Engineer: The target is a bacterial NTP pyrophosphohydrolase MazG-like domain-containing protein: MGNLDKIAMTEDHVPSRTPEPTPSAEITISDFQRLIRNMYHEKDVARGIEGTFMWLVAEIGELAEALRNGTREQRAEEFADVIAWLTTIANVAEVDLTEALRHKYGQGCPGCGKFVCVCPDSGKP

The starting binder is a 121-residue nanobody: QVQLVESGGGVVQPGRSLRLSCAASGFIFSLSLMGWYRQAPGKQRELVASIALDSRYPNYADSVKGRFTISRDNSKNTMYLQMNSLKPEDTAVYYCAKIKPSFPGSRPSYWGQGTQVTVSS

Computed backbone of the complex, before any changes:
């Protein structure tokens, strides 16, 4: 355990959650956003958006290295951590991720309105 | 293969300055958190300073704030520690570290070999 993990080793109890062995236990974006908020809210607010963004970018770097040379498990861990940092930023910025996604994508492609995109290819990179 | 090579240590009188360098290779330096740690005789290794992907977000131990400056040059894959107003209690082996974010925090993942800094009159 490195010194920089000392704040992360404060594991809050997740109230009301009990382990349940279900075949399709799902975690929604809303559930995860609430989970992260309950665990780390004060620390996340103190760090601020710009500070947290730099951690997200560093985690994207770890993901890039894992995609290049990592195992399936290492890649999965980095994807999870990238999402966790992004979710932390959303909490500090007071953005409801589920609502933001529903608003932008809930009626299909933002450009053409279709659930299978029919936008022209002109401008694709 | 991750490699971190420190340089710039030495013996100096109190009140003088030293500049440490850490040459890095084997990873995407420009996307990595980096830090300087130190270990005095009989003590545990402690964080001295850390720096995010650019120079705008340094973090310092209270004992060195105002005297030490961490910086990085991503074009040269090099991190620096400018140490001013050195005191005998700064005597330690100084280590460069690559810091791995691991939500909700981070930990050092790779270490250099260390460079000795001795401050004595």
């Amino acid at each position: 355990m490195g010194n920089l993990d000392k704040i992360a080793m404060t594991e809050d109890h997740v109230p009301s959650r009990t382990p349940e062995p279900t075949p399709s236990a799902e975690i929604t974006i809303s559930d995860f956003q609430r989970l992260i908020r309950n665990m780390y809210h004060e620390k996340d607010v103190a760090r601020g958006i710009e500070g947290t963004f730099m951690w997200l970018v560093a985690e994207i770097g770890e993901l890039a290295e894992a995609l290049r040379n990592g195992t399936r498990e290492q890649r999965a861990e980095e994807f999870a951590d990238v999402i966790a940092w992004l979710t932390t930023i959303a909490n500090v910025a007071e953005v409801d991720l589920t609502e933001a996604l529903r608003h932008k994508y809930g009626q299909g492609c933002p450009g053409c309105g279709k659930f299978v995109c029919v936008c022209p290819d002109s401008g694709k990179p | 293969q991750v490699q971190l090579v420190e340089s710039g240590g030495g013996v100096v009188q109190p009140g003088r300055s030293l500049r440490l360098s850490c040459a890095a290779s084997g990873f995407i330096f420009s996307l990595s958190l980096m830090g300087w740690y130190r270990q005095a005789p009989g003590k545990q290794r402690e964080l001295v300073a850390s720096i995010a992907l650019d120079s705008r977000y340094p973090n310092y131990a209270d004992s060195v704030k105002g005297r030490f400056t961490i910086s990085r040059d991503n074009s040269k894959n090099t991190m620096y520690l400018q140490m001013n107003s050195l005191k005998p209690e700064d005597t330690a082996v100084y280590y460069c570290a690559k810091i791995k974010p691991s939500f909700p925090g981070s930990r050092p993942s790779y270490w250099g070999q260390g460079t000795q800094v001795t401050v004595s009159s």

Numbering is sequential along each chain, without an antibody scheme. What is the site like?

Analyst: Every structure and outcome here is a model's prediction, not an experimental result. The site is helical. The target's M54, W55, V57 and A58 form a hydrophobic patch, its I36, Y40, A84 and W85 line a pocket beside D81, and its E59, E62, E65 and E78 supply negative charge.

Engineer: The first trial makes K100N and F103L in CDR3. K100 lies against target E62 and forms a salt bridge with E78, while F103 occupies the pocket. Would the variant lose grip?

Analyst: Yes, its predicted grip loosens, and no reliable bound arrangement emerges. Losing either the charge pair or the aromatic ring could be responsible.

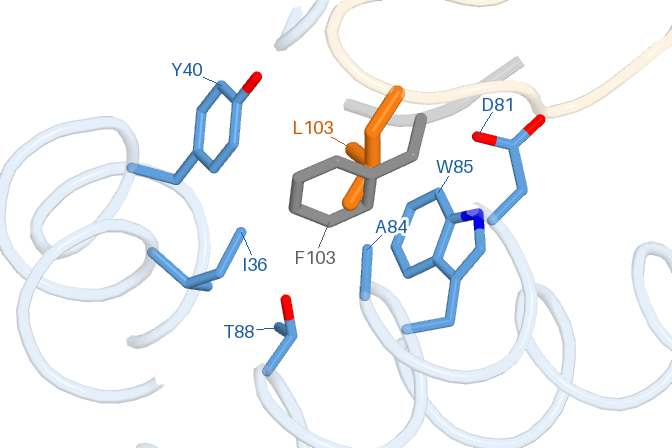
F103L, with the old side chain gray, the new one orange, and target residues including Y40 and W85 blue. The close-ups each come from a single predicted structure, whose polar contacts are dashed; the text counts only contacts that most of the models share.

Engineer: Take P101W with R107S, both in CDR3. P101 rests on target W55, A58, E59 and E62, and R107 has no consistent partner. Does this raise, lower or preserve binding?

Analyst: It lowers predicted binding and leaves the binder's placement uncertain. Tryptophan may be too bulky so close to the helix, though R107S could contribute.

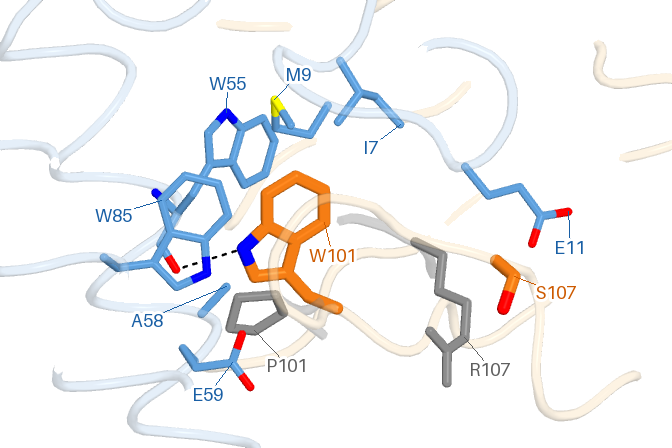
P101W and R107S, with target residues including W55, A58 and E59.

Engineer: A52L changes a CDR2 residue touching target M54, and P101A replaces that same CDR3 proline. Would the pair be worth keeping?

Analyst: Yes, predicted binding improves, making this the best design so far. L52 reaches target W55 as well as M54. A101 still touches target W55 and A58 and makes a backbone hydrogen bond to E62, while binder S102 gains backbone bonds to target E59 and W85. Some CDR1 packing is lost. Leucine may cover the patch better, and alanine may let the loop settle, but neither is tested alone.

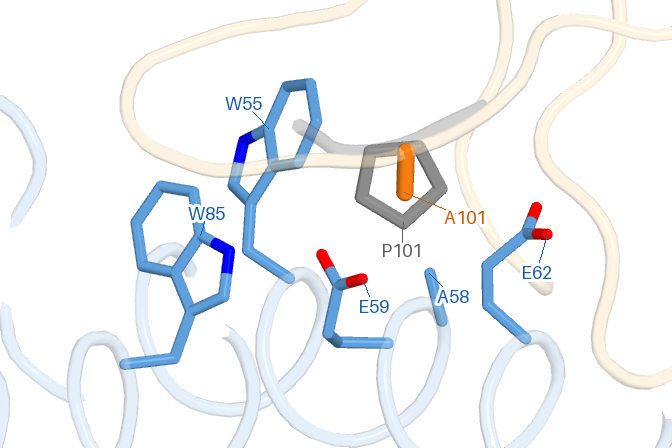
P101A beside target W55, A58, E59, E62 and W85.

Engineer: Now I28D, K98N and F103Y. I28 in CDR1 grazes target A64, E65 and R68. In CDR3, K98 forms salt bridges with target E62 and E65, and F103 sits in the pocket. Does this outperform the best design so far?

Analyst: No, it is predicted to do far worse, with no dependable pose. Adding an acid and removing a lysine near glutamates is probably unfavorable, and the pocket may not accommodate a hydroxyl.

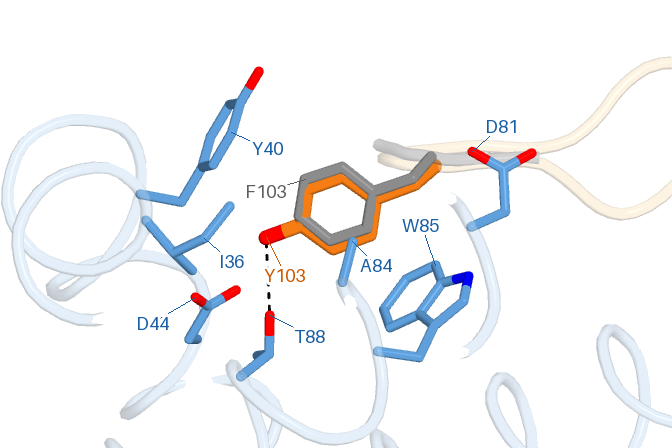
F103Y among target residues including I36, Y40, D81 and W85.

Engineer: Y57 in CDR2 lies on target E50, G51 and M54. Would Y57F loosen the grip?

Analyst: No, the modelled grip stays about the same, and the substitution is not adopted. Phenylalanine keeps those contacts, and binder R56 gains a salt bridge to target E50. The hydroxyl appears dispensable.

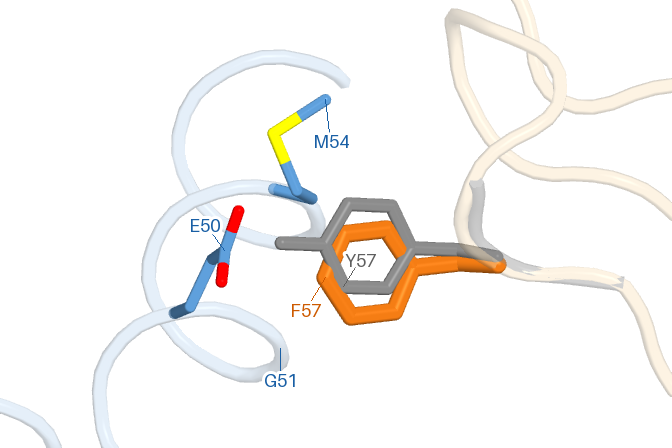
Y57F beside target E50, G51 and M54.

Engineer: F27 in CDR1 only brushes target E65. Does F27M raise, lower or preserve binding?

Analyst: It preserves predicted binding and is not carried forward. Methionine is just as peripheral, and the small packing gains and losses elsewhere seem to matter little.

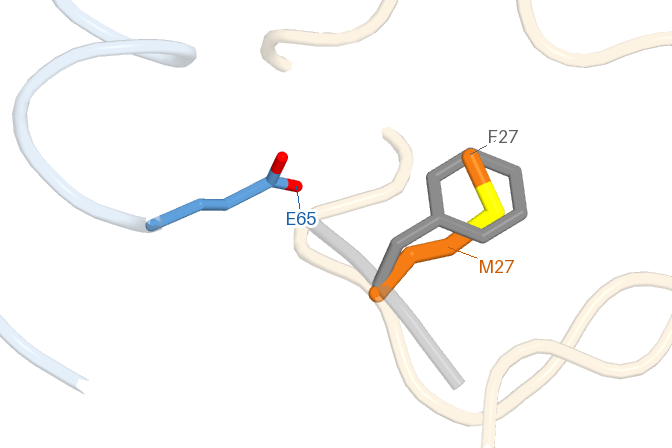
F27M near target E65.

Engineer: K100 touches target E62 and pairs with E78. Would K100E be worth keeping?

Analyst: No, predicted binding declines. The new glutamate still touches target E62, but puts negative charge close to both E62 and E78. Repulsion likely replaces attraction.

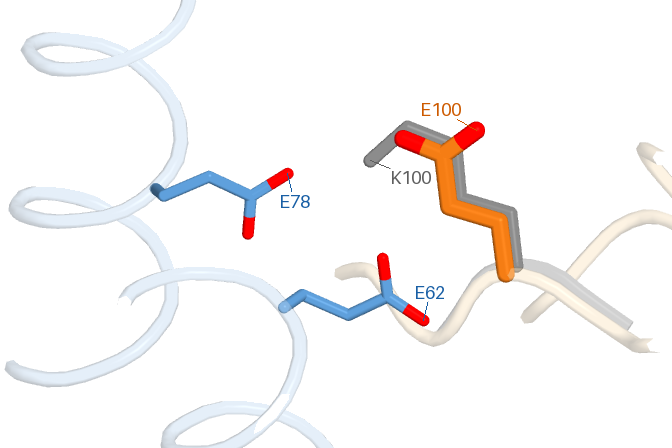
K100E with target E62 and E78.

Engineer: F103 contacts target I36, Y40, D81, A84 and W85. Does F103N alone outperform the best design so far?

Analyst: No, it underperforms in the prediction and finds no convincing placement. A small polar amide probably cannot replace a broad ring in this mostly hydrophobic pocket.

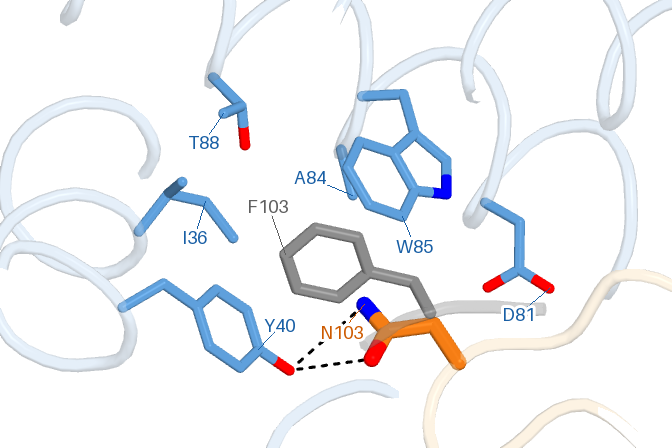
F103N among target residues including I36, Y40, A84 and W85.

Engineer: Consider A101P with F103P. A101 touches target W55 and A58 and bonds to E62 through its backbone, and F103 fills the pocket. Would the binder lose grip?

Analyst: Yes, its computed grip loosens, and the pose shifts. P103 keeps only target Y40 and W85. P101 adds packing on target E59 and E62, but its backbone bond moves to W85, and binder S102 loses its backbone bonds. Binder K100 gains salt bridges to target E59 and D81, apparently too little to offset an emptier pocket and a rearranged loop.

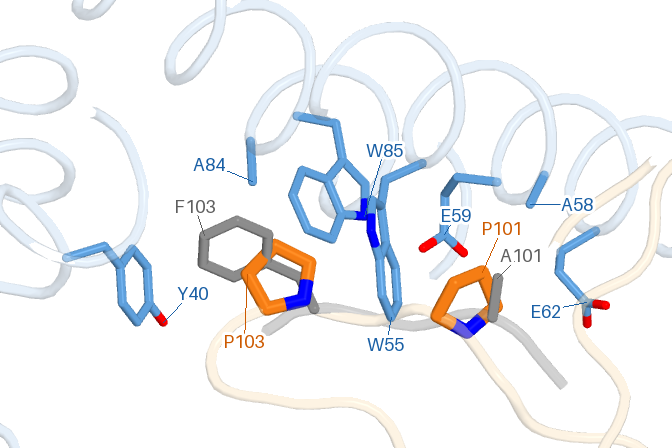
F103P and A101P, with target residues including Y40, W55, E62 and W85.

Engineer: L53 in CDR2 rests against target M54, V57 and A58. What does L53P do to binding?

Analyst: It raises predicted binding and joins the best design so far. Proline touches the same residues, and binder D54 now meets target M54. Proline restricts the backbone, so it may hold CDR2 in a shape that suits the patch.

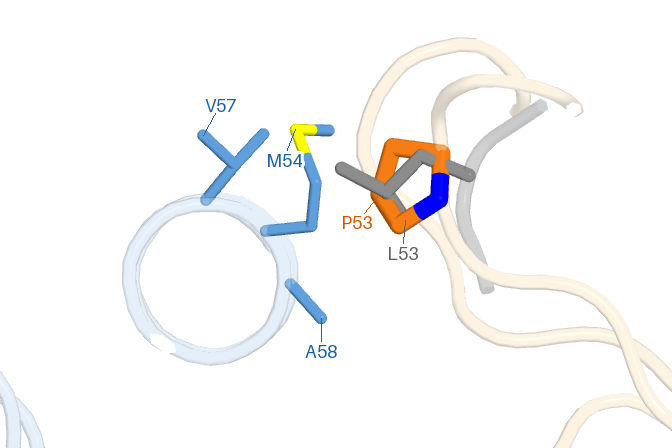
L53P against target M54, V57 and A58.

Engineer: Neither P58 in CDR2 nor R107 in CDR3 has a lasting target contact. Would P58T with R107T be worth adopting?

Analyst: Not especially; predicted binding barely changes, so both are left out. Neither threonine engages the target, which likely explains the indifference, although binder P53 loses its contact with target M54.

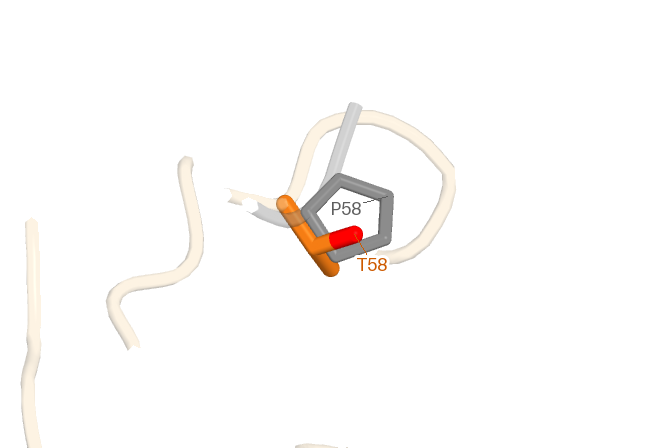
P58T, with no target residue close enough to draw.

Engineer: With P53 in place, Y57 covers target E50, G51 and M54 and also hydrogen-bonds to E50. Does Y57F outperform the best design so far in this setting?

Analyst: No, they are predicted to perform alike, so tyrosine stays. F57 touches target E50 and G51 but gives up the hydrogen bond and the M54 contact, apparently at little cost.

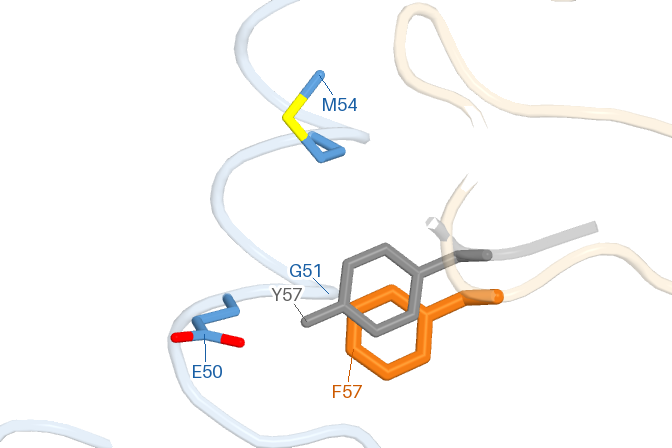
Y57F with target E50, G51 and M54.

Engineer: Next are D54T and S102V. D54 in CDR2 touches target M54, and S102 in CDR3 makes backbone bonds to target E59 and W85. Would the grip weaken?

Analyst: Yes, it is expected to loosen. T54 keeps its contact, while V102 merely skims target E59 and D81, without those bonds. Binder K100 gains a salt bridge to target E62. Branched, nonpolar valine may fit poorly among these acids, but D54T cannot be cleared.

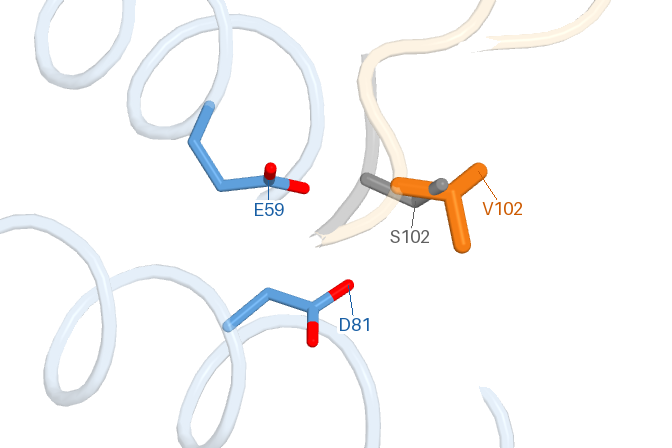
S102V near target E59 and D81.

Engineer: I99V changes a CDR3 residue that just reaches target E62, and S102P replaces that same backbone-bonded serine. Does binding rise, fall or hold?

Analyst: Predicted binding falls sharply, and no trustworthy pose remains. Proline lacks a backbone amide hydrogen and could distort the loop, though its effect is not separated from I99V.

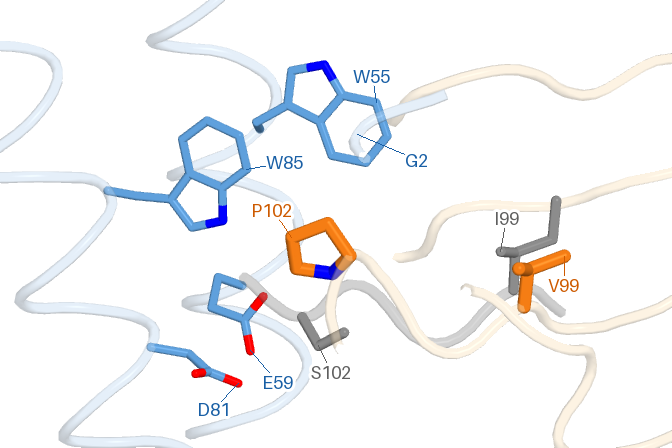
S102P and I99V, with target residues including E59, D81 and W85.

Engineer: Would Y57S with K98N be worth keeping? Y57 bonds to target E50 and also covers G51 and M54, while K98 pairs with target E62 and E65.

Analyst: No, computed binding declines. Neither new residue holds a contact, although binder K100 picks up a salt bridge to target E62. The lost ring, the lost charge or both could explain it.

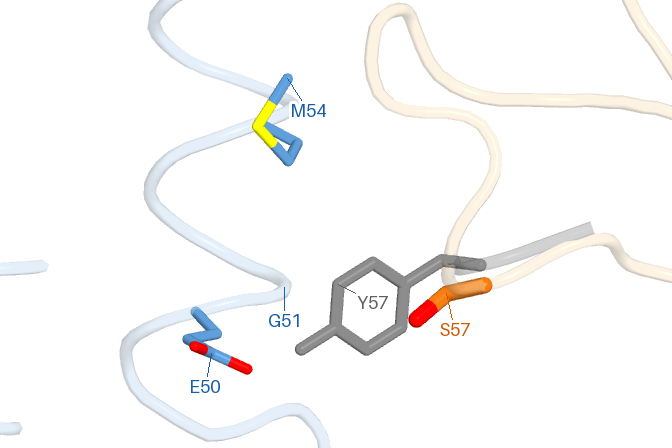
Y57S with target E50, G51 and M54.

Engineer: Try K100G, A101P and F103P together. The old residues engage the target's E62 and E78, its W55, A58 and E62, and its pocket, respectively. Does this beat the best design so far?

Analyst: No, it is predicted to underperform by a wide margin, with no credible docking. The two prolines already fare poorly together, and removing the lysine plausibly compounds the damage.

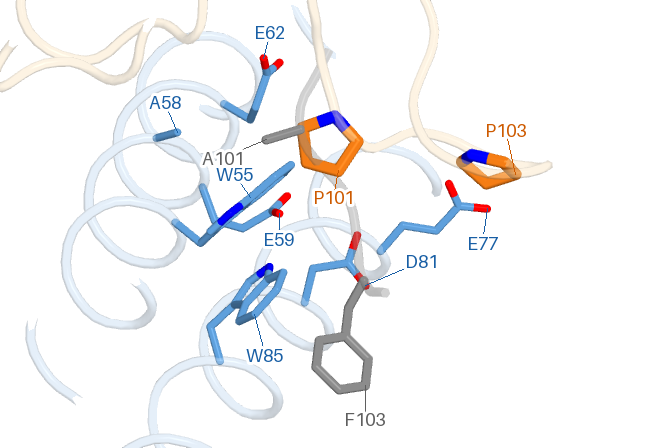
F103P and A101P laid onto the earlier design's pose, with target residues including W55, E62, D81 and W85.

Engineer: Now D54S, Y57F and P104L. D54 touches target M54, Y57 bonds to target E50 and also covers G51 and M54, and P104 in CDR3 leans on target Y40. Would this variant lose grip?

Analyst: No, its predicted grip tightens, and all three substitutions are kept. S54 and F57 retain the packing, while L104 has no stable contact. The binder's S102 and the backbone of F103 gain hydrogen bonds to target D81. Backbone bonds from binder I28 to target E65 and from S102 to target W85 disappear, as does binder S106's contact with target W55. Shedding a negative charge near an acidic surface may help, as may a resettled CDR3, but no single substitution can take the credit.

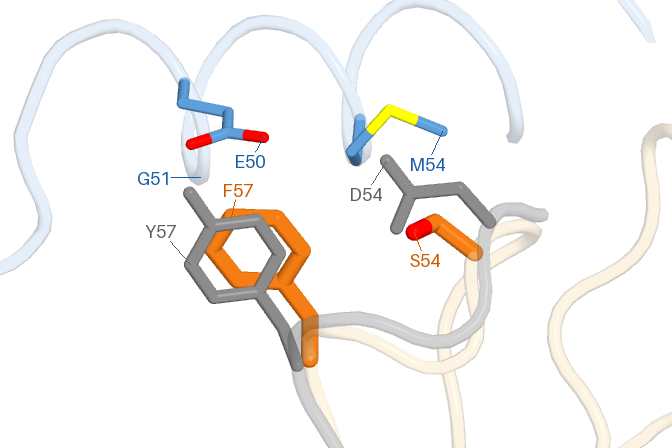
Y57F and D54S beside target E50, G51 and M54.

Engineer: Which design is best overall?

Analyst: The one carrying A52L, L53P, D54S, Y57F, P101A and P104L. It is predicted to bind far better than the start, with moderate confidence in its interface. Its sequence is: QVQLVESGGGVVQPGRSLRLSCAASGFIFSLSLMGWYRQAPGKQRELVASILPSSRFPNYADSVKGRFTISRDNSKNTMYLQMNSLKPEDTAVYYCAKIKASFLGSRPSYWGQGTQVTVSS

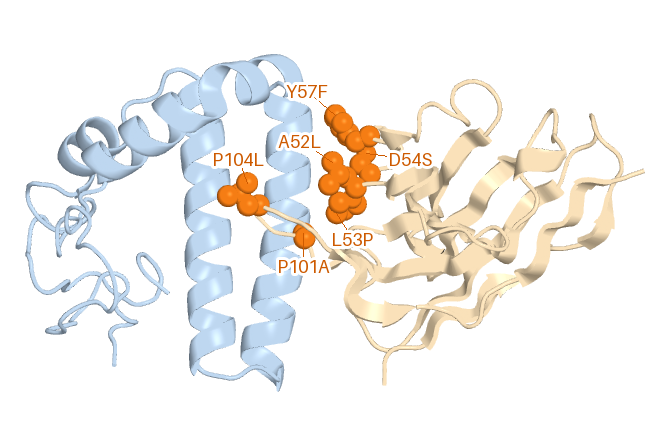
The whole final complex, with the target pale blue, the binder pale orange and side chains that differ from the start as orange spheres.

Engineer: What does this target want from a binder?

Analyst: The predictions favor an interface carried by CDR2 and CDR3. In CDR2, they favor nonpolar cover around target M54: leucine at binder position 52, proline at 53 and an aromatic ring at 57, with or without a hydroxyl. In CDR3, they favor lysines at 98 and 100 facing target E62, E65 and E78, small residues such as alanine at 101 and serine at 102, and phenylalanine at 103 in the pocket.

They argue against an acid at binder position 100 or asparagine at 103, each tested alone. Combined substitutions also warn against other replacements for F103, losing K98, bulk at 101, valine at 102, and proline from 101 to 103.